# Nanobody mutations against RuvC

The target is the crossover junction endodeoxyribonuclease RuvC, from Bacteria candidate phyla.

Target sequence: MIILGIDPGYDRCGFALLSKNISTSEFEVLDFGVITTNKNDIFQDRLCDLGNDISDIINKYSPTILAIEKMFWGANVNNAIRVAEARGVIEFLCRKSGCEIVEYAPTEIKSKLVGHGRAEKFQVQNVLQMRLGLQNIPQPDDAADALAIALLASEEMQN

Starting nanobody, numbered sequentially along the chain: QVQLQESGGGLVQAGGSLRLSCAASGNTSSIGVMGWYRQAPGKEREFVAGIFGSYTFYADSVKGRFTISRDNAKNTVYLQMNSLKPEDTAVYYCAAILEESGEKYWGQGTQVTVSS

All structures and changes in binding described here are predictions, not measurements.

## Gly35Asn

The binder's Gly35, in CDR1, only grazes the target's Met130. What happens when it becomes asparagine?

Computed binding goes down sharply, and the starting design remains the running best. The variant has no reliably predicted pose, so its contacts cannot be read. There may be too little room beside Met130 for a polar side chain.

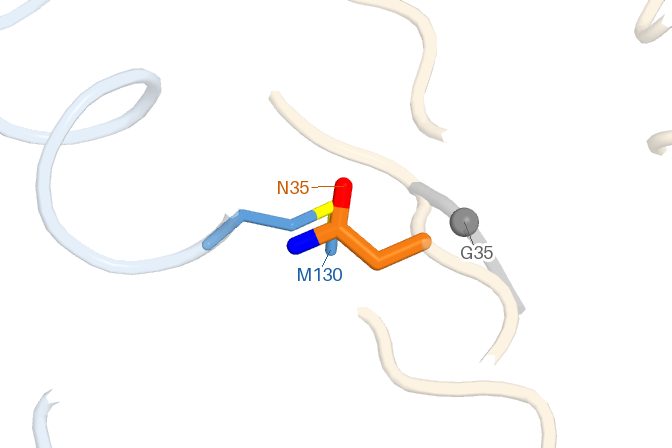
Gly35Asn is laid onto the earlier pose near the target's Met130, with the old side chain gray, the new one orange and target residues blue. Only one of the repeated predictions is pictured each time, with dashes for its possible hydrogen bonds; the description keeps to bonds found in a majority of the models.

## Glu100Tyr

In CDR3, the binder's Glu100 rests against the target's Phe122. How does tyrosine fare there?

Computed binding holds about level, and the mutation is not kept. Tyr100 also rests against Phe122, so pairing the aromatic rings apparently offers no advantage over glutamate.

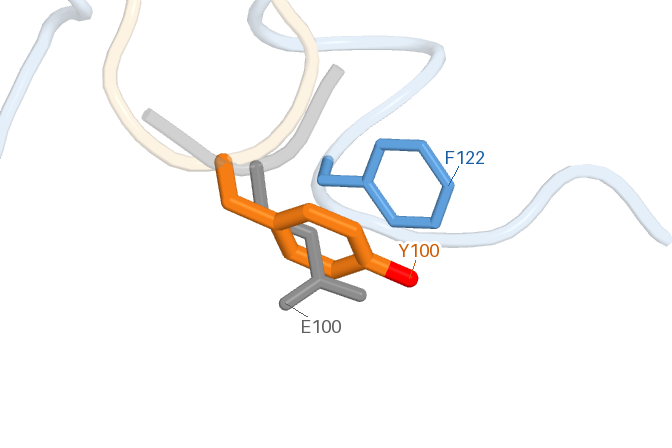
Glu100Tyr is shown with the target's Phe122.

## Leu98Phe

The binder's Leu98, in CDR3, hydrogen-bonds through its backbone to the target's Asn126. What does phenylalanine do in its place?

There is little change in computed binding, so leucine stays. Phe98 only brushes Asn126, without the hydrogen bond. The contacts do not explain why that loss costs so little.

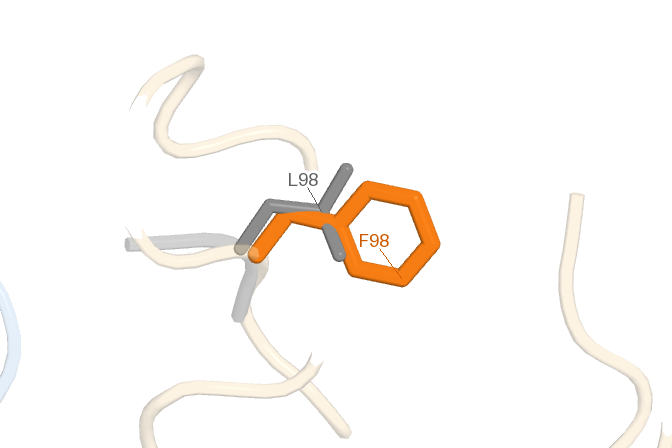
Leu98Phe is shown with no target residue near enough to draw.

## Gly32Arg

Gly32, in the binder's CDR1, makes only faint contact with the target's Asn126. What follows from placing arginine here?

This step brings a large drop in computed binding and is discarded. Arg32 hardly reaches Asn126 either, while the binder's Asp60 stops packing against the target's Ser25. That distant loss suggests a shifted pose, perhaps because the loop needs glycine's small size or flexibility.

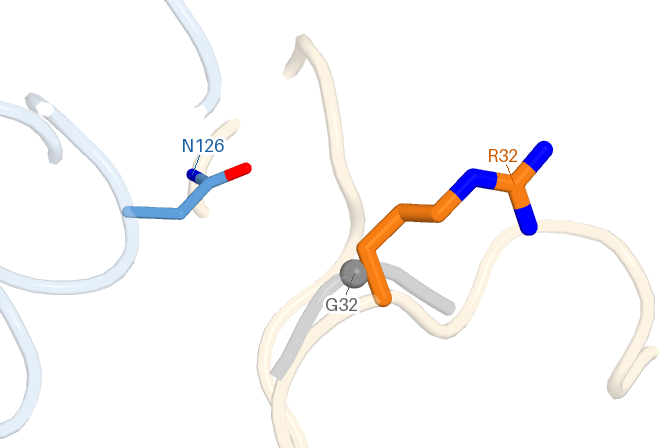
Gly32Arg is shown with the target's Asn126.

## Ile97Tyr

The binder's Ile97, in CDR3, packs against Gln129 and Met130 on a target helix. How does the design respond to tyrosine?

Computed binding goes down a long way, and isoleucine is retained. Tyr97 touches the same residues, so the contacts alone give no explanation. A long ring with a polar tip may fit this spot less well than a compact, branched side chain.

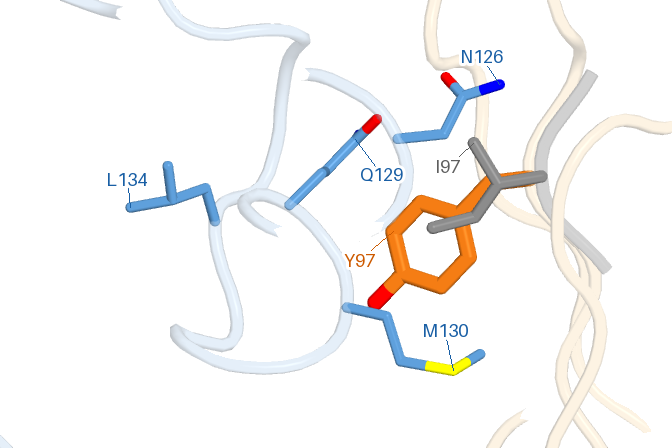
Ile97Tyr is shown with the target's Asn126, Gln129, Met130 and Leu134.

## Phe52Val

In CDR2, the binder's Phe52 lies against the target's Gln123 and Val127. What is the effect of valine?

Computed binding goes up, and this variant becomes the running best. Val52 keeps the contact with Val127 but leaves Gln123, and the binder's Tyr55 loses its hydrogen bond to the backbone of the target's Leu113. Since the gain comes despite these losses, a small hydrophobic group probably sits more comfortably against Val127 than the ring does.

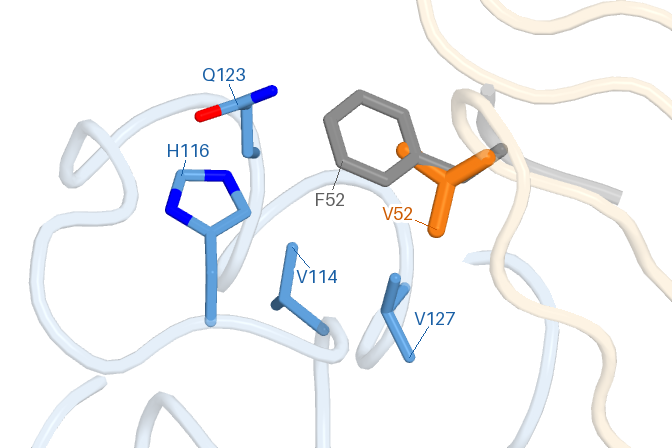
Phe52Val is shown with the target's Val114, His116, Gln123 and Val127.

## Val52Arg

The binder's new Val52 packs against the target's Val127. What if it becomes arginine?

Down goes computed binding, by a wide margin, so Val52 stays. No dependable pose emerges for the variant. A long, charged side chain is probably a poor match for a site that accepts phenylalanine and prefers the smaller, equally nonpolar valine.

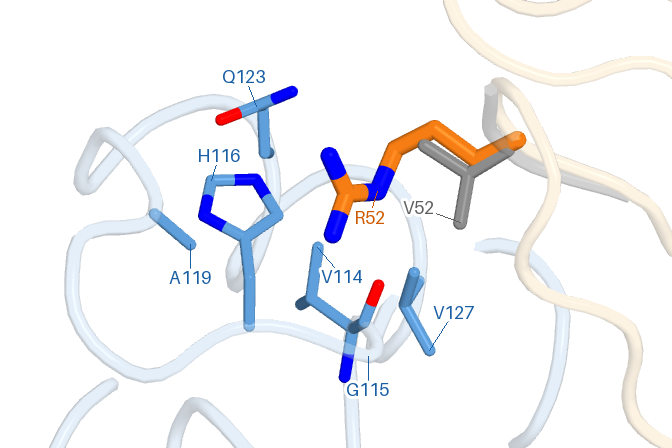
Val52Arg is laid onto the earlier pose near the target's Val114, Gly115, His116, Ala119, Gln123 and Val127.

## Phe57Leu

Phe57, in the binder's CDR2, spans the target's Val127, Met130 and Arg131. How does leucine compare?

Computed binding goes down, and the running best is unchanged. Leu57 holds on to Arg131 but no longer reaches Val127 or Met130. Although hydrophobic, leucine seems to lack the breadth to cover this patch.

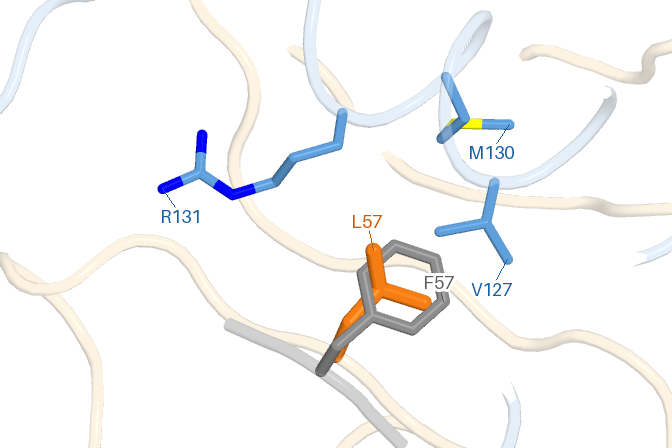
Phe57Leu is shown with the target's Val127, Met130 and Arg131.

## Ala95Trp

At the base of CDR3, the binder's Ala95 just skims the target's Met130. What does tryptophan bring?

The result is a steep fall in computed binding, and alanine remains. Trp95 does pack against Met130, but the binder's Leu98 loses its backbone hydrogen bond to the target's Asn126, and the binder's Lys104 loses its bond to the backbone of the target's Leu134. The bulky ring likely pushes CDR3 out of position.

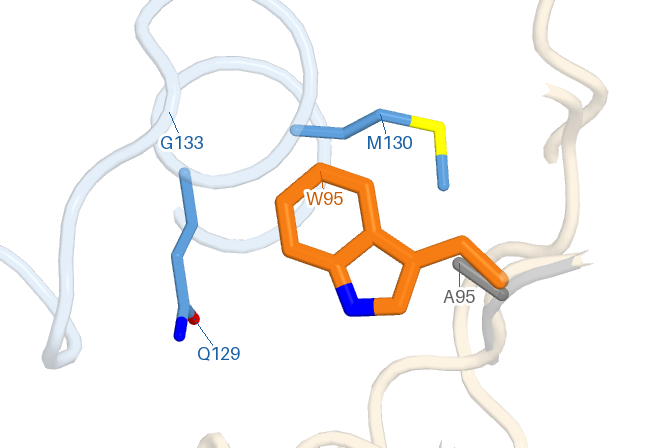
Ala95Trp is shown with the target's Gln129, Met130 and Gly133.

## Glu99Trp

The binder's Glu99, in CDR3, leans on the target's Phe122 and hydrogen-bonds through its backbone to the target's Asn126. What happens with tryptophan here?

With this mutation computed binding goes down, so it is dropped. Trp99 still meets Phe122, but the binder's backbone no longer bonds to Asn126 at either position 98 or 99. Accommodating the rigid ring may draw the loop away from the helix.

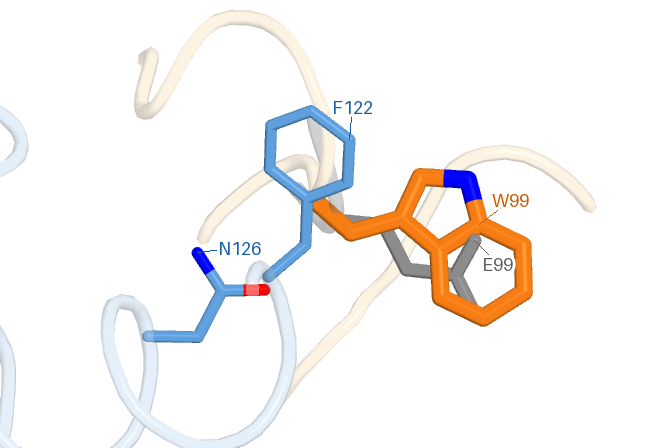
Glu99Trp is shown with the target's Phe122 and Asn126.

## Gly102His

Gly102, in the binder's CDR3, makes a backbone hydrogen bond to the target's Gln129. What does histidine change?

Computed binding goes up, and His102 joins Val52 in the running best. The backbone bond survives, while the new residue packs against the target's Phe122, Gln125 and Ile137 and hydrogen-bonds to its Gln125 and Asn126. Elsewhere, the binder's Tyr37 picks up contact with the target's Gly133. Histidine probably fills unused space, offering a flat face to nonpolar neighbors and nitrogens to the amides.

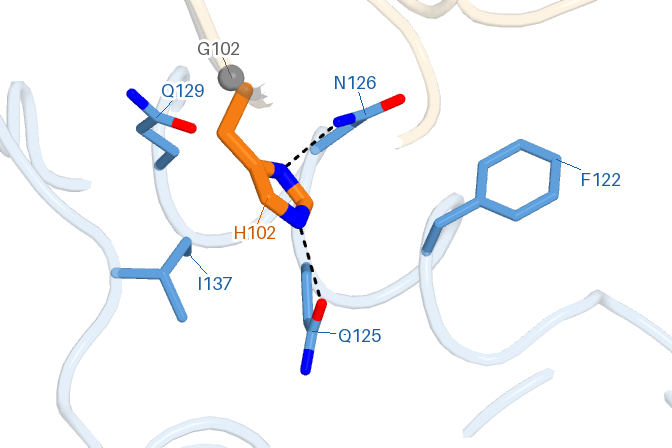
Gly102His is shown with the target's Phe122, Gln125, Asn126, Gln129 and Ile137.

## Tyr55His

In CDR2, the binder's Tyr55 hydrogen-bonds to the backbone of the target's Lys112 and packs against its Leu113, Val114 and Gly115. How does histidine fare at this site?

The step sends computed binding up, and His55 is carried forward with Val52 and His102. It bonds to the backbones of both Lys112 and Leu113 and still packs against Val114 and Gly115, though no longer against Leu113. The shorter polar ring seems better placed to meet the backbone groups at the end of this helix.

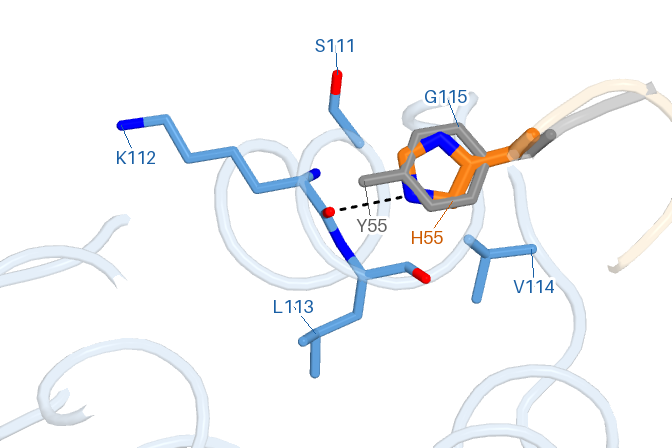
Tyr55His is shown with the target's Ser111, Lys112, Leu113, Val114 and Gly115.

## Glu99Lys

The binder's Glu99 still touches the target's Phe122, with its backbone bonded to the target's Asn126. What comes of reversing its charge with lysine?

Computed binding stays much the same, and glutamate is kept. Lys99 preserves both interactions. Taken with the tryptophan result, this suggests that charge matters less here than a flexible side chain that leaves the backbone in place.

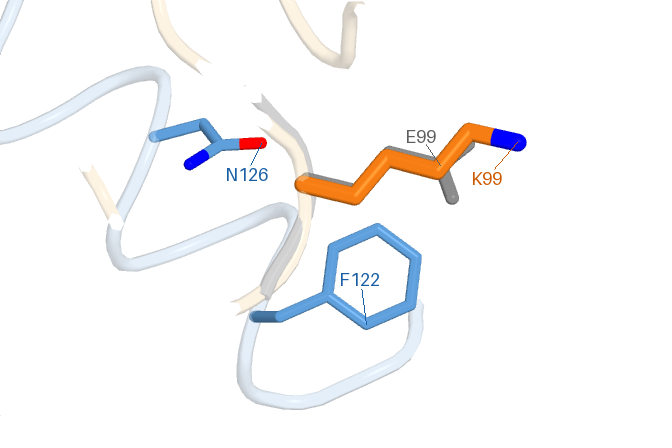
Glu99Lys is shown with the target's Phe122 and Asn126.

## Glu100Val

Glu100, in the binder's CDR3, lies against the target's Phe122. What does a change to valine do?

It leaves computed binding essentially where it is, and is not adopted. Val100 has no lasting contact with the target. With glutamate, tyrosine and valine all faring alike, this position probably contributes little.

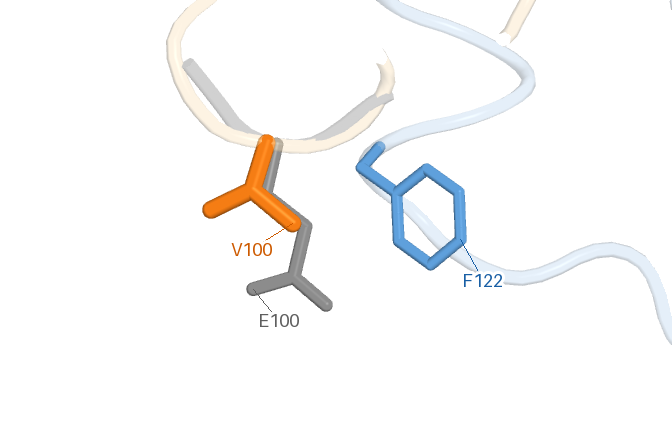
Glu100Val is shown with the target's Phe122.

## Phe57Tyr

The binder's Phe57 covers the target's Val127, Met130 and Arg131. What is the effect of the hydroxyl that tyrosine adds?

Computed binding goes down, so phenylalanine stays. Tyr57 covers the same residues and the binder's Ala95 now packs against Met130, but the binder's His55 loses its bond to the backbone of the target's Leu113. The hydroxyl may nudge CDR2 or be costly to bury. Together with the leucine result, this points to a site suited to a broad, wholly nonpolar ring.

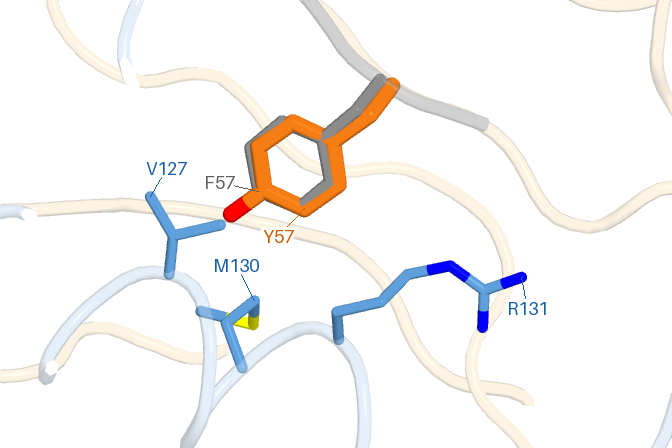
Phe57Tyr is shown with the target's Val127, Met130 and Arg131.

## Tyr58Gln

Tyr58, in the binder's CDR2, has only a glancing contact with the target's Arg131. How does glutamine compare?

No clear shift appears in computed binding, and the running best stands. Gln58 is just as marginal to Arg131, which suggests that the interface does not rely on a ring here.

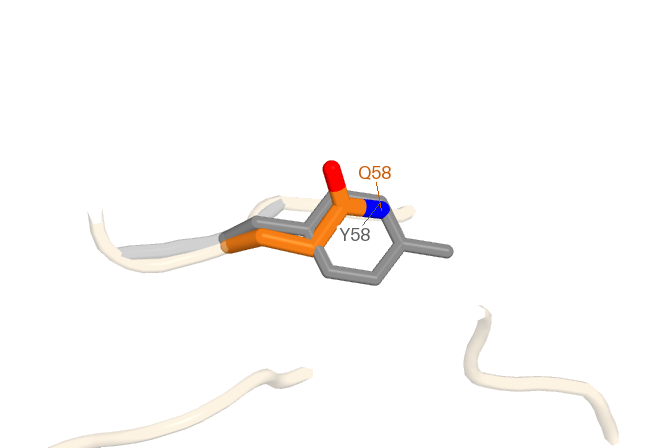
Tyr58Gln is shown with no target residue close enough to draw.

## Tyr58Phe

The binder's Tyr58 sits at the fringe of the target's Arg131. What happens when phenylalanine takes its place?

Computed binding is about unchanged, and tyrosine remains. Phe58 also scarcely meets Arg131. Neither the ring nor the hydroxyl seems important, probably because this side chain lies largely outside the interface.

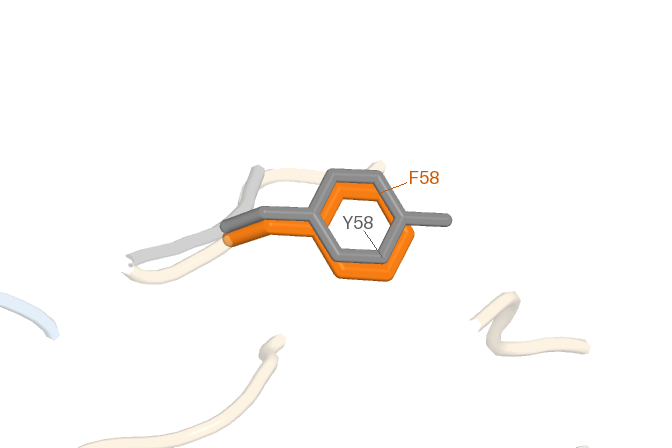
Tyr58Phe is shown with no target residue within drawing range.

## What this target wants from a binder

The best design overall carries Phe52Val, Tyr55His and Gly102His. Its computed binding is far above that of the starting design, and its interface is predicted with confidence.

Its sequence is: QVQLQESGGGLVQAGGSLRLSCAASGNTSSIGVMGWYRQAPGKEREFVAGIVGSHTFYADSVKGRFTISRDNAKNTVYLQMNSLKPEDTAVYYCAAILEESHEKYWGQGTQVTVSS

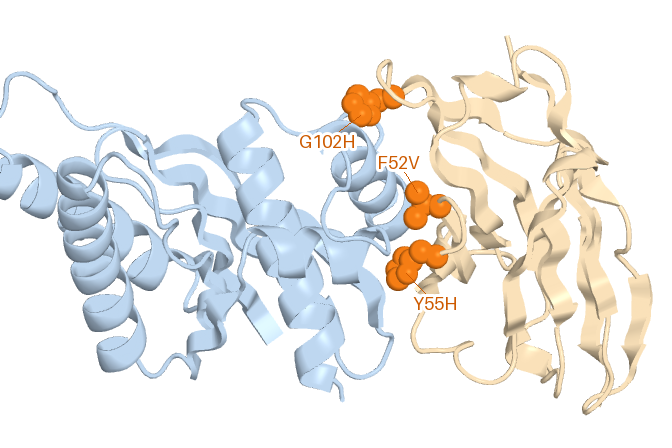
The whole final complex is shown with the target pale blue, the binder pale orange and the side chains that differ from the start as orange spheres.

The predictions favor close-fitting, largely nonpolar cover for the target helix that bears Val127 and Met130. The binder's Val33, Tyr37, Phe47, Phe57 and Ile97 gather around Met130, although the first three are untested by mutation. Position 57 does best with phenylalanine, and position 97 prefers isoleucine to tyrosine. Position 52 favors a small hydrophobic residue, with valine meeting the target's Val114 and Val127 in the final model.

Around this core, the predictions favor compact rings that can form hydrogen bonds. The binder's His55 meets the backbone of the target's Lys112 and Leu113, while the binder's His102 combines packing with bonds to the target's Gln125 and Asn126. CDR3 also holds the target's Asn126 and Gln129 through its backbone, and position 99 accepts a flexible side chain of either charge. Binder positions 58, 98 and 100 tolerate the substitutions tried, without benefit.

The predictions argue against enlarging the binder's Gly32, Gly35 or Ala95, and against arginine at 52, leucine or tyrosine at 57, tyrosine at 97 and tryptophan at 99. Added bulk is favored where it finds room and partners while preserving the existing hydrogen bonds, as at position 102.